# A nanobody against a DUF7226 domain-containing protein

A helix-borne tyrosine marks the site studied here, on a DUF7226 domain-containing protein from Pasteurellaceae. Beside it lie a nonpolar patch, the protein's N-terminal segment and several acidic residues. All structures and binding effects described here are computed, not measured.

Target sequence: MIINFNDFNELDSTDAPQADDLHKVYTVTSLIGEEPTLSHDDQLLASKMGIVDRQVRYYKAAARILGFLDSKDCLTRAGRDLLSSQGDFMDTIVTAFQYSNIGVCWCTYYQVSSVLDVPLEITEVIKFLNYAFGANLSDSTKKRRAKTLIKWVNEYSQHIRTR

Starting nanobody: EVQLVESGGGQVETGGSLRLSCQASGSLDSLALLAWFRQRPGKEREFVATIFVFDDKTTYGSSVKGRFTISRDNAKSTVYLQMNSLKPEDTAVYYCYAVKPGGESWGQGTQVTVSS

Here is the predicted structure of the unmutated complex.
């Protein structure tokens, strides 16, 4: 049976991550978990993370996309589970990614069980973003978001090769 | 593998309403995406509605938007399709669909017939 999601294209900009570094997604989640008032102080978070204020907002948004922060930037149960993990937190992040709106759509589009198995050529990732977002993202934004997604998969791939 | 069983299909007049149910064999929270598809006579199976487990975001095919509503009840492990303002072109077999990392599952389908 052939599945066609072409009428689908209902994801929006809040589903697409802008933050490139998964370790920093862990870091922002951990900092907010330790001191919840930091979620509202981008300057102090930026200082503690060694990044600029605008990038802090990208990392908080990525943590929301992955379900580690809620809409008020408070730590969720998934965020607490990430921080108390006895195992590899990168595995936990990638699992959360695969359950996220964009991750499930990406795997479903290519009919694979893991983001490790999707094609990473930029043209293929942009093709997926055209399918999933339609006009909800501009073409230039799709190109930038494709690069972020490729970096996430590459970061995890590098992690599992060196462990 | 999650098992999905649809119910609630039947015959209804144009303008009428039906609610389809889909019972899953396990917790809906173990899934990433739930959806309804339909296959109209002589046509390929087509997308009807999706609900993302992550945040309950819903999406709809253009032909049903505004008339159909997807929802779920975690306590009953059930996903619903409320179909209002039914038209003869809504006549189809309706399939429940679920996805998680590692695989997808389909229901057996339930027939909906909308008479003029």
């Amino acid at each position: 049976m052939i599945i066609n999601f072409n009428d689908f294209n209902e994801l929006d900009s809040t589903d697409a991550p802008q933050a490139d570094d998964l370790h920093k997604v862990y870091t922002v989640t951990s900092l907010i978990g330790e001191e919840p008032t930091l979620s509202h102080d981008d300057q102090l978070l930026a200082s503690k993370m060694g990044i600029v204020d605008r990038q802090v907002r990208y990392y908080k948004a990525a943590a929301r996309i992955l379900g580690f922060l809620d809409s008020k930037d408070c730590l969720t149960r998934a965020g607490r589970d990430l921080l108390s993990s006895q195992g590899d937190f990168m595995d936990t992040i990638v699992t959360a990614f695969q359950y996220s709106n964009i991750g499930v759509c990406w795997c479903t589009y290519y009919q694979v069980s893991s983001v490790l198995d999707v094609p990473l050529e930029i043209t293929e990732v942009i093709k997926f973003l055209n399918y999933a977002f339609g006009a909800n993202l501009s073409d230039s934004t799709k190109k930038r978001r494709a690069k972020t997604l490729i970096k996430w998969v590459n970061e995890y791939s590098q992690h599992i090769r060196t462990r | 593998e999650v098992q999905l069983v649809e119910s609630g299909g039947g015959q209804v007049e144009t303008g009428g309403s039906l609610r389809l149910s889909c019972q899953a064999s396990g917790s809906l929270d173990s899934l990433a995406l739930l959806a309804w598809f339909r296959q109209r006579p002589g046509k390929e199976r087509e997308f009807v509605a999706t609900i993302f487990v992550f945040d309950d975001k819903t999406t709809y095919g253009s032909s049903v938007k505004g008339r159909f509503t997807i929802s779920r009840d975690n306590a009953k492990s059930t996903v619903y399709l409320q179909m209002n303002s039914l038209k003869p072109e809504d006549t189809a077999v309706y399939y429940c669909y679920a996805v998680k990392p590692g695989g997808e599952s389909w229901g057996q389908g339930t027939q909906v017939t909308v008479s003029s």

Numbering is sequential along each chain, not by an antibody scheme. Mutated residues belong to the nanobody, and their partners to the target. Each mutant is built on and compared with the template, the best design so far.

## L33A, Y97R and E104D

L33 in CDR1 rests on target V104, while CDR3's Y97 covers target I3 and E104 grazes it. Introducing these mutations is predicted to lower binding. R97 hydrogen-bonds to target T108, but A33 hardly reaches V104, D104 has no steady partner, and framework F37 and F47 leave target F5. The new bond probably cannot repay the lost nonpolar contact.

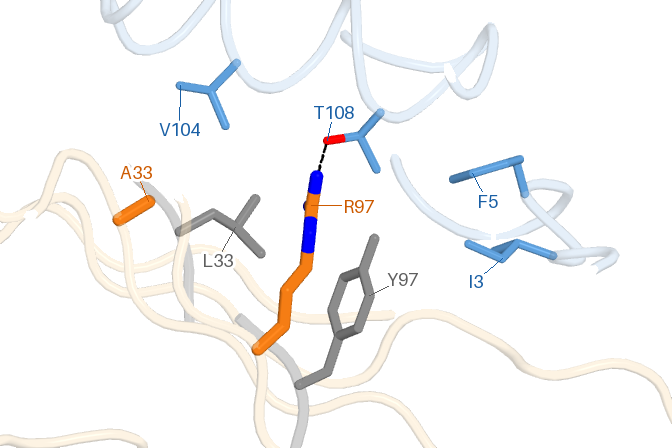
Y97R and L33A near target I3, F5, V104 and T108, with old side chains gray, new ones orange and target residues blue. Dashes in these pictures mark polar contacts in a single prediction; a bond that most other predictions lack is treated as absent in the text.

## L31V, L33F and F52R

L31 brushes target Y99, L33 meets target V104, and F52 in CDR2 nestles among target F8, L11, N101, V104 and C105. This variant is dropped, with far worse predicted binding. It has no reliable pose, though a charge in F52's largely nonpolar pocket is a plausible cause.

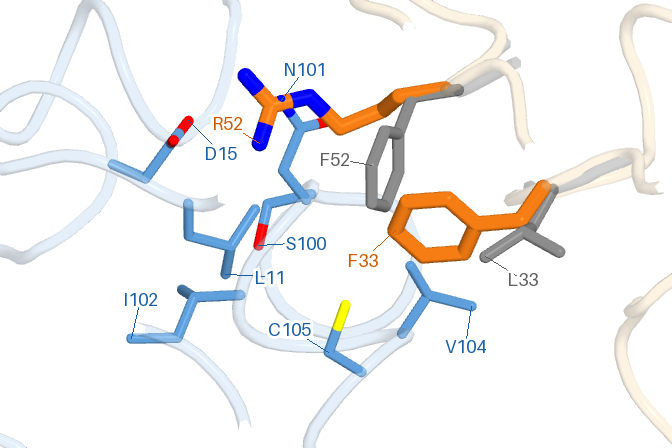
F52R and L33F overlaid on the template's pose, near target L11, N101, V104 and C105.

## S30N, Y97T and G102S

S30 makes a backbone hydrogen bond with target Y99, Y97 covers target I3, and G102 skims target S113. The variant should bind far less tightly than the template. All three replacements touch their partners only faintly, and nanobody V99 shifts from target V104 to I3. These changes do not clearly explain so large a drop.

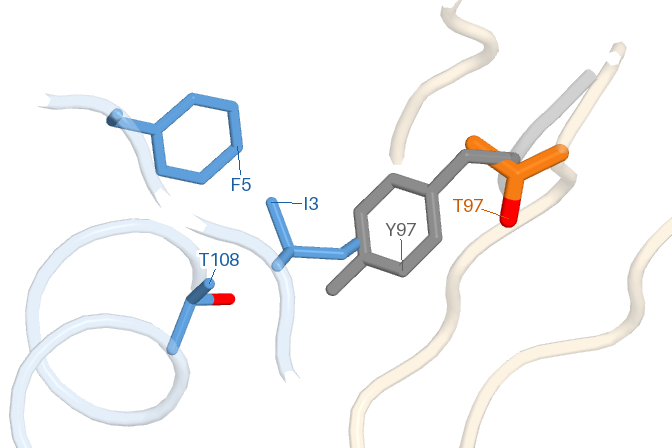
Y97T near target I3, F5 and T108.

## S30H, K100W and E104Q

S30 bonds to target Y99, while in CDR3 K100 grazes that tyrosine and E104 grazes target I3. For this combination, predicted binding improves. H30 keeps the backbone bond, W100 has no steady partner, and Q104 hydrogen-bonds to target Q111. The neutral amide may help, although no mutation is tested alone. This mutant becomes the template.

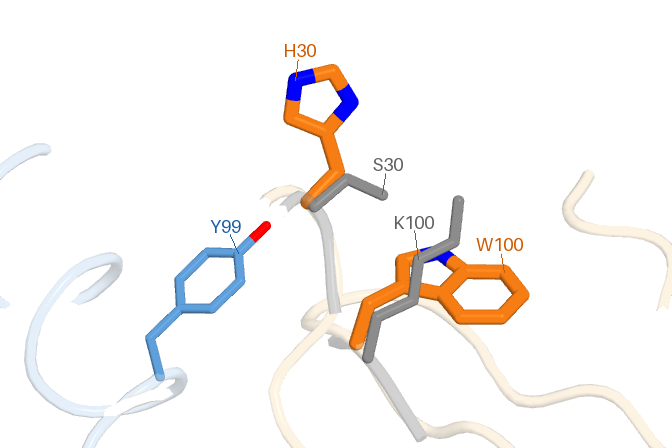
S30H and K100W near target Y99.

## H30S and F54L

H30 holds the bond to target Y99, and F54 in CDR2 lies against target L66 and G67. The variant's modelled grip tightens. The restored S30 keeps the bond, and L54 settles against target G67 and S100, though nanobody K57 loses a hydrogen bond to the backbone of target E10. A smaller, flexible side chain may suit this edge. Both mutations are carried forward.

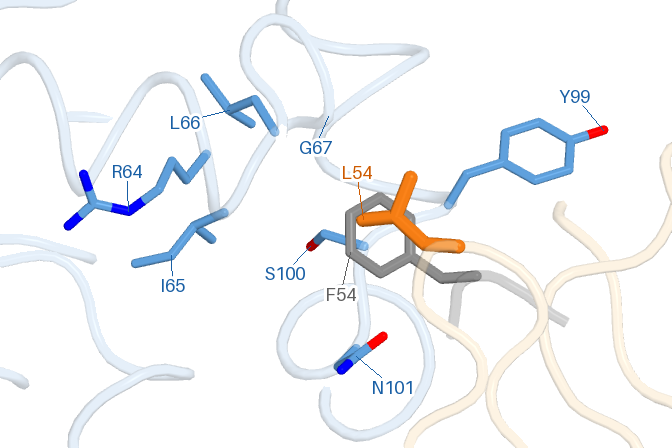
F54L near target L66, G67 and S100.

## L31F, A32T and P101A

L31 brushes target Y99, which is flanked by A32, also touching target V104, and P101, also touching target Q98. Introducing these mutations is expected to lower binding sharply. No dependable pose emerges. Threonine may crowd a tight space, and losing proline may slacken CDR3.

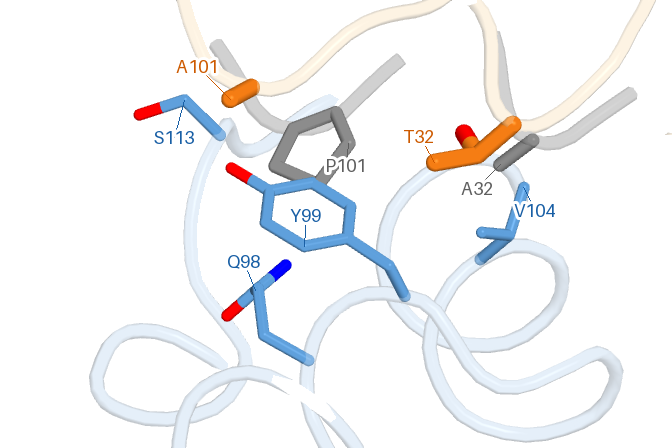
A32T and P101A near target Q98, Y99, V104 and S113.

## F52A, D55E and P101S

F52 fills its pocket, D55 hydrogen-bonds to target N101 close to the like-charged target D15, and P101 meets target Q98 and Y99. The variant is discarded, as it is predicted to bind far worse. Its placement is uncertain, but alanine would leave the pocket mostly empty and glutamate could overshoot N101.

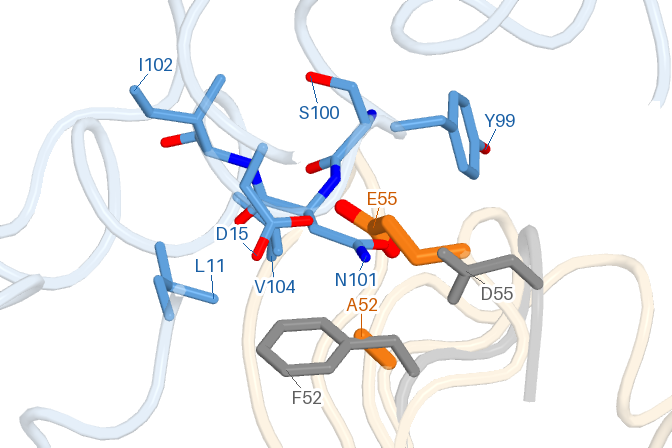
F52A and D55E overlaid on the template's pose, near target L11, D15, N101 and V104.

## L54I, T59S and Q104D

L54 touches target G67 and S100, T59 touches target E10, and Q104 has no steady partner in this template. The variant should bind less tightly. I54 keeps only G67, S59 retains E10, and D104 grazes target I3. Nanobody L33 leaves target F8, and F47 moves from target D7 to F5. Isoleucine's branching near the backbone may fit less well.

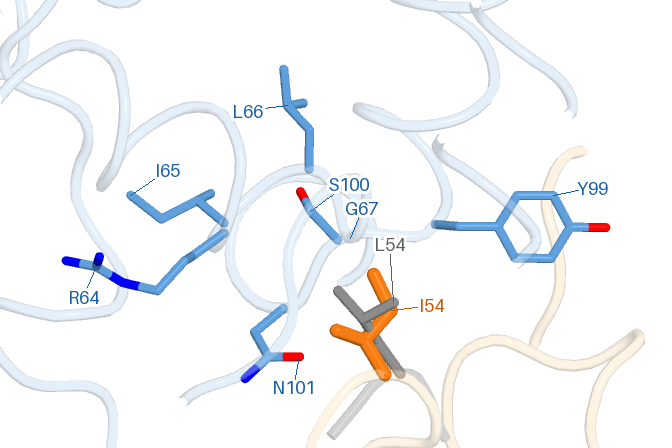
L54I near target G67 and S100.

## S30T, A32D and D55M

S30 bonds to target Y99, A32 sits against target Y99 and V104, and D55 bonds to target N101. With these changes, computed binding worsens greatly. The complex cannot be placed reliably. Aspartate at 32 would probably bury a charge, and methionine is a poor hydrogen-bond partner for N101.

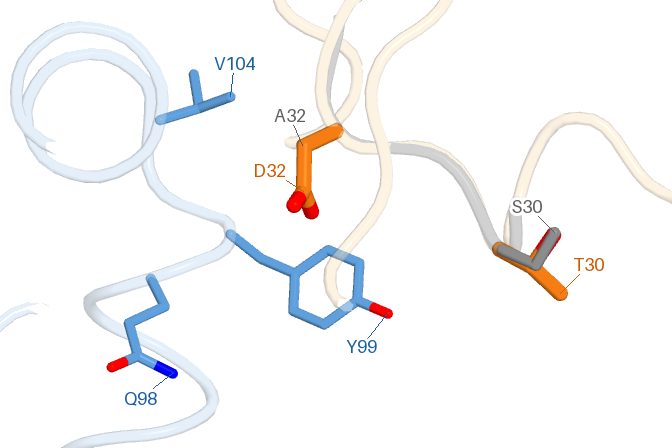
A32D and S30T overlaid on the template's pose, near target Q98, Y99 and V104.

## L31H and D55L

L31 lightly touches target Y99, and D55 bonds to target N101. The predicted grip loosens drastically, leaving no trustworthy pose. Leucine removes any repulsion from target D15 but cannot make the side-chain bond, which may matter more.

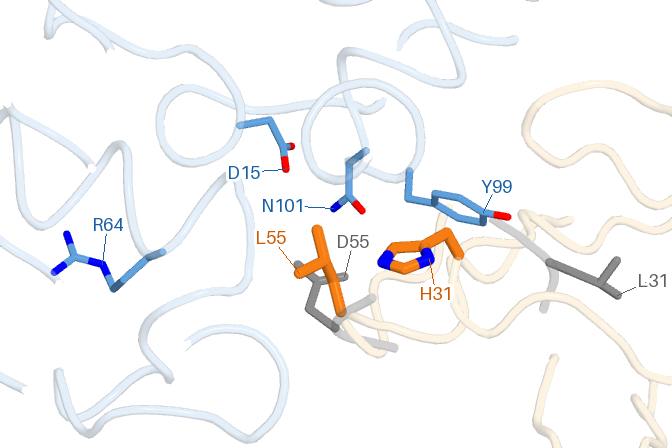
D55L and L31H overlaid on the template's pose, near target D15, Y99 and N101.

## L54I, T59S and Y97F

L54 meets target G67 and S100, T59 meets target E10, and Y97 now rests on target F5. Introducing this set is predicted to lower binding. F97 lies against target I3, S59 keeps E10, and I54 again loses S100, with the same shifts at nanobody L33 and F47. The repetition implicates the L54I and T59S pair without separating them.

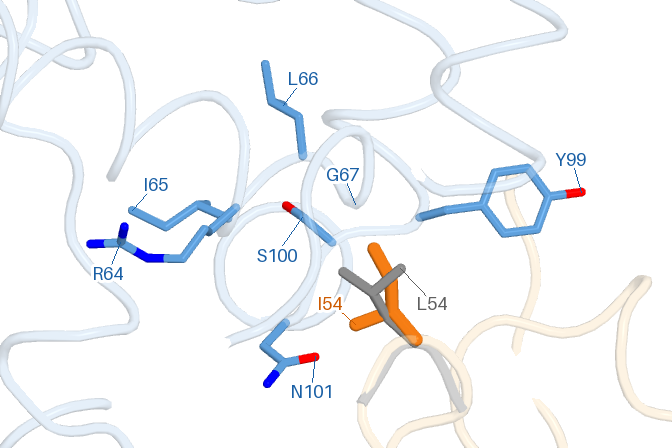
L54I near target G67 and S100.

## S30K and L31I

S30 bonds to target Y99, and L31 brushes it. This variant is set aside for weaker predicted binding. K30 only grazes the tyrosine and I31 has no steady contact. Since the lost bond involves backbone, the loop may have shifted.

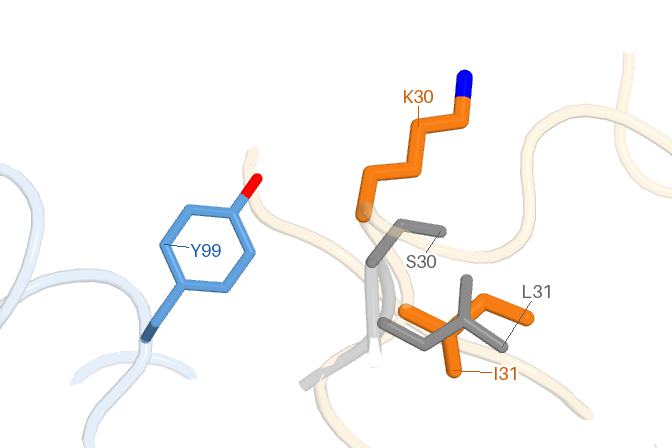
S30K and L31I near target Y99.

## T50G, D55V and K57R

In CDR2, T50 skims target F8, D55 bonds to target N101, and K57 forms salt bridges with target D12 and D15. The variant should bind much less tightly than the template. G50 loses contact, V55 scarcely reaches N101, and R57 bridges only D15. Nanobody L54 gains target Y99, which apparently cannot offset the thinner polar network.

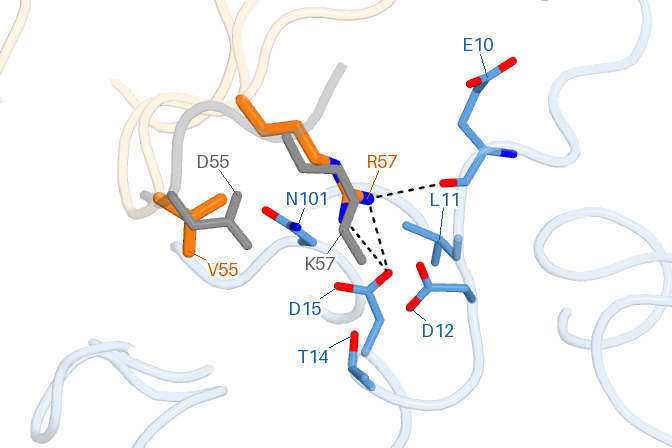
K57R and D55V near target D12, D15 and N101.

## F52K, D55Y and T59N

F52 occupies its pocket, D55 bonds to target N101, and T59 touches target E10. Here, predicted binding worsens severely. K52 hydrogen-bonds to target N9 and N101, Y55 bonds to the backbone of target G67 and L69, and N59 merely grazes target F8. The added bonds seem a poor exchange for phenylalanine's nonpolar contacts with target L11, V104 and C105.

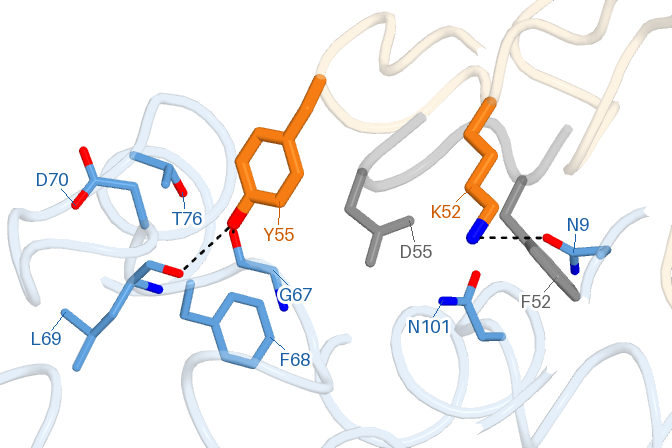
F52K and D55Y near target N9, G67, L69, T76 and N101.

## A32Y and D55G

A32 fits against target Y99 and V104, and D55 bonds to target N101. The modelled grip loosens greatly, and no reliable arrangement is found. Tyrosine is probably too large for alanine's space, while glycine has no side chain to offer N101.

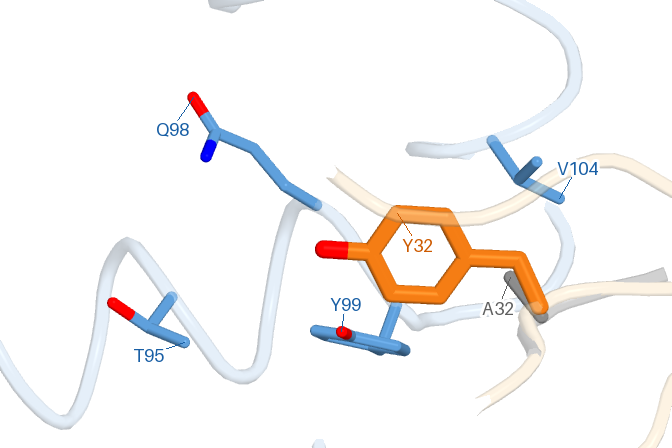
A32Y overlaid on the template's pose, near target T95, Q98, Y99 and V104.

## F52A, L54V and P101A

F52 fills its pocket, L54 meets target G67 and S100, and P101 meets target Q98 and Y99. Introducing these smaller residues is expected to lower binding steeply. The pose is unresolved, plausibly because nonpolar surface disappears at three contact points at once.

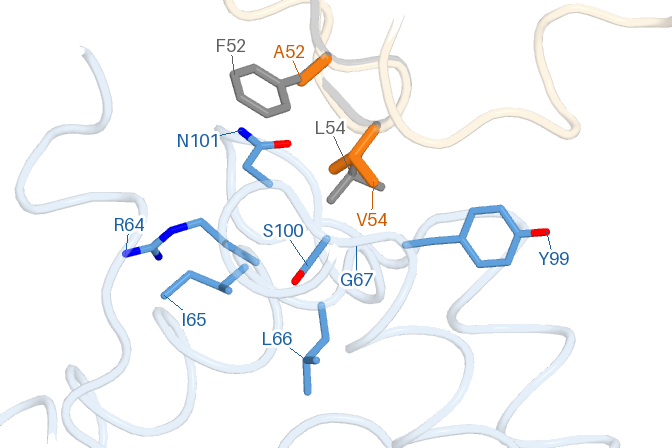
L54V and F52A overlaid on the template's pose, near target G67, S100 and N101.

## S30Y and K57N

S30 bonds to target Y99, and K57 pairs with target D12 and D15. The variant is dropped for far worse predicted binding. No convincing pose remains. Neutral asparagine cannot form salt bridges and may leave nanobody D55 facing target D15 without a countercharge.

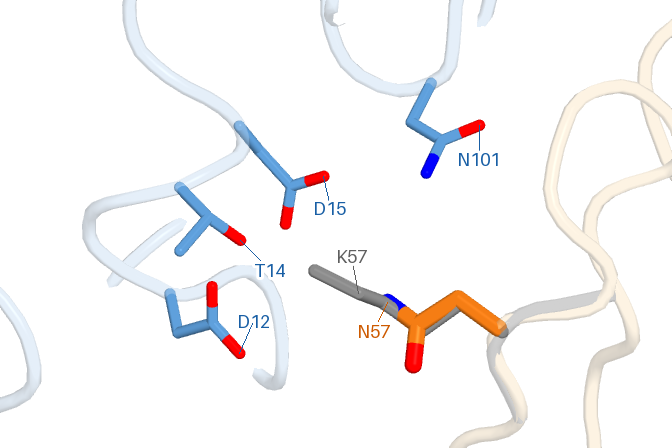
K57N overlaid on the template's pose, near target D12, T14, D15 and N101.

## S30H, L31S and Y97V

S30 bonds to target Y99, L31 brushes it, and Y97 rests on target F5. The variant should bind more tightly than the template. H30 and S31 only graze Y99, and V97 only grazes target I3. Elsewhere, nanobody L33 and F47 exchange target F8 and D7 for F5, W100 gains target Y99, and V99 leaves target V104. This repacking may explain the gain, though size at 97 alone cannot, since threonine there accompanied a large loss. All three mutations are kept.

## The resulting design

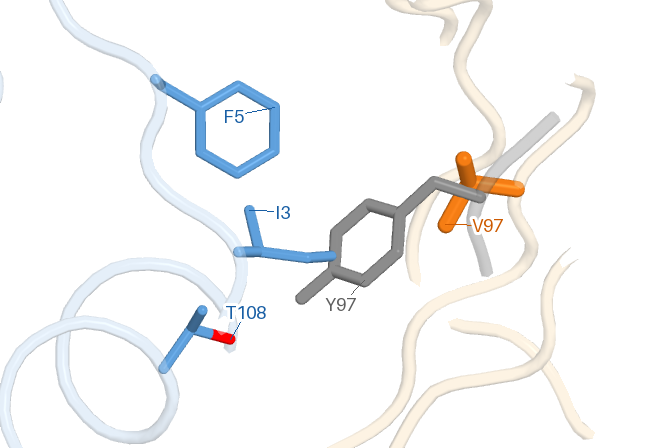
Y97V near target I3, F5 and T108.

This last mutant is the best overall, carrying S30H, L31S, F54L, Y97V, K100W and E104Q. It is predicted to bind far better than the starting nanobody, through a confidently modelled interface.

Final nanobody: EVQLVESGGGQVETGGSLRLSCQASGSLDHSALLAWFRQRPGKEREFVATIFVLDDKTTYGSSVKGRFTISRDNAKSTVYLQMNSLKPEDTAVYYCVAVWPGGQSWGQGTQVTVSS

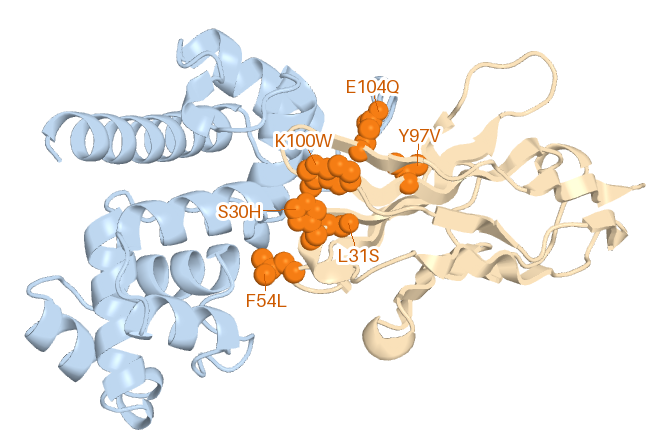
The final complex, with the target pale blue, the nanobody pale orange and side chains that differ from the start as orange spheres.

## What the target asks of a binder

The predictions favor an aromatic F52 in the pocket of target F8, L11, N101, V104 and C105, with aspartate at 55 bonding to target N101 and lysine at 57 bridging target D12 and D15. Around target Y99 and V104, they favor a small A32, a nonpolar L33 and the rigid P101, joined by W100. Leucine at 54 suits target G67 and S100, and T59 and K65 engage target E10. Framework F37, R45, F47 and W106 cover target M1, I3 and F5, where Q104 adds hydrogen bonds to the target's backbone.

Positions 30, 31 and 97 accept some substitutions, depending on their neighbors. The predictions disfavor shrinking or charging F52, enlarging A32, and replacing D55, K57 or P101. Every mutant with such a change is computed to bind far worse, although each also carries other mutations.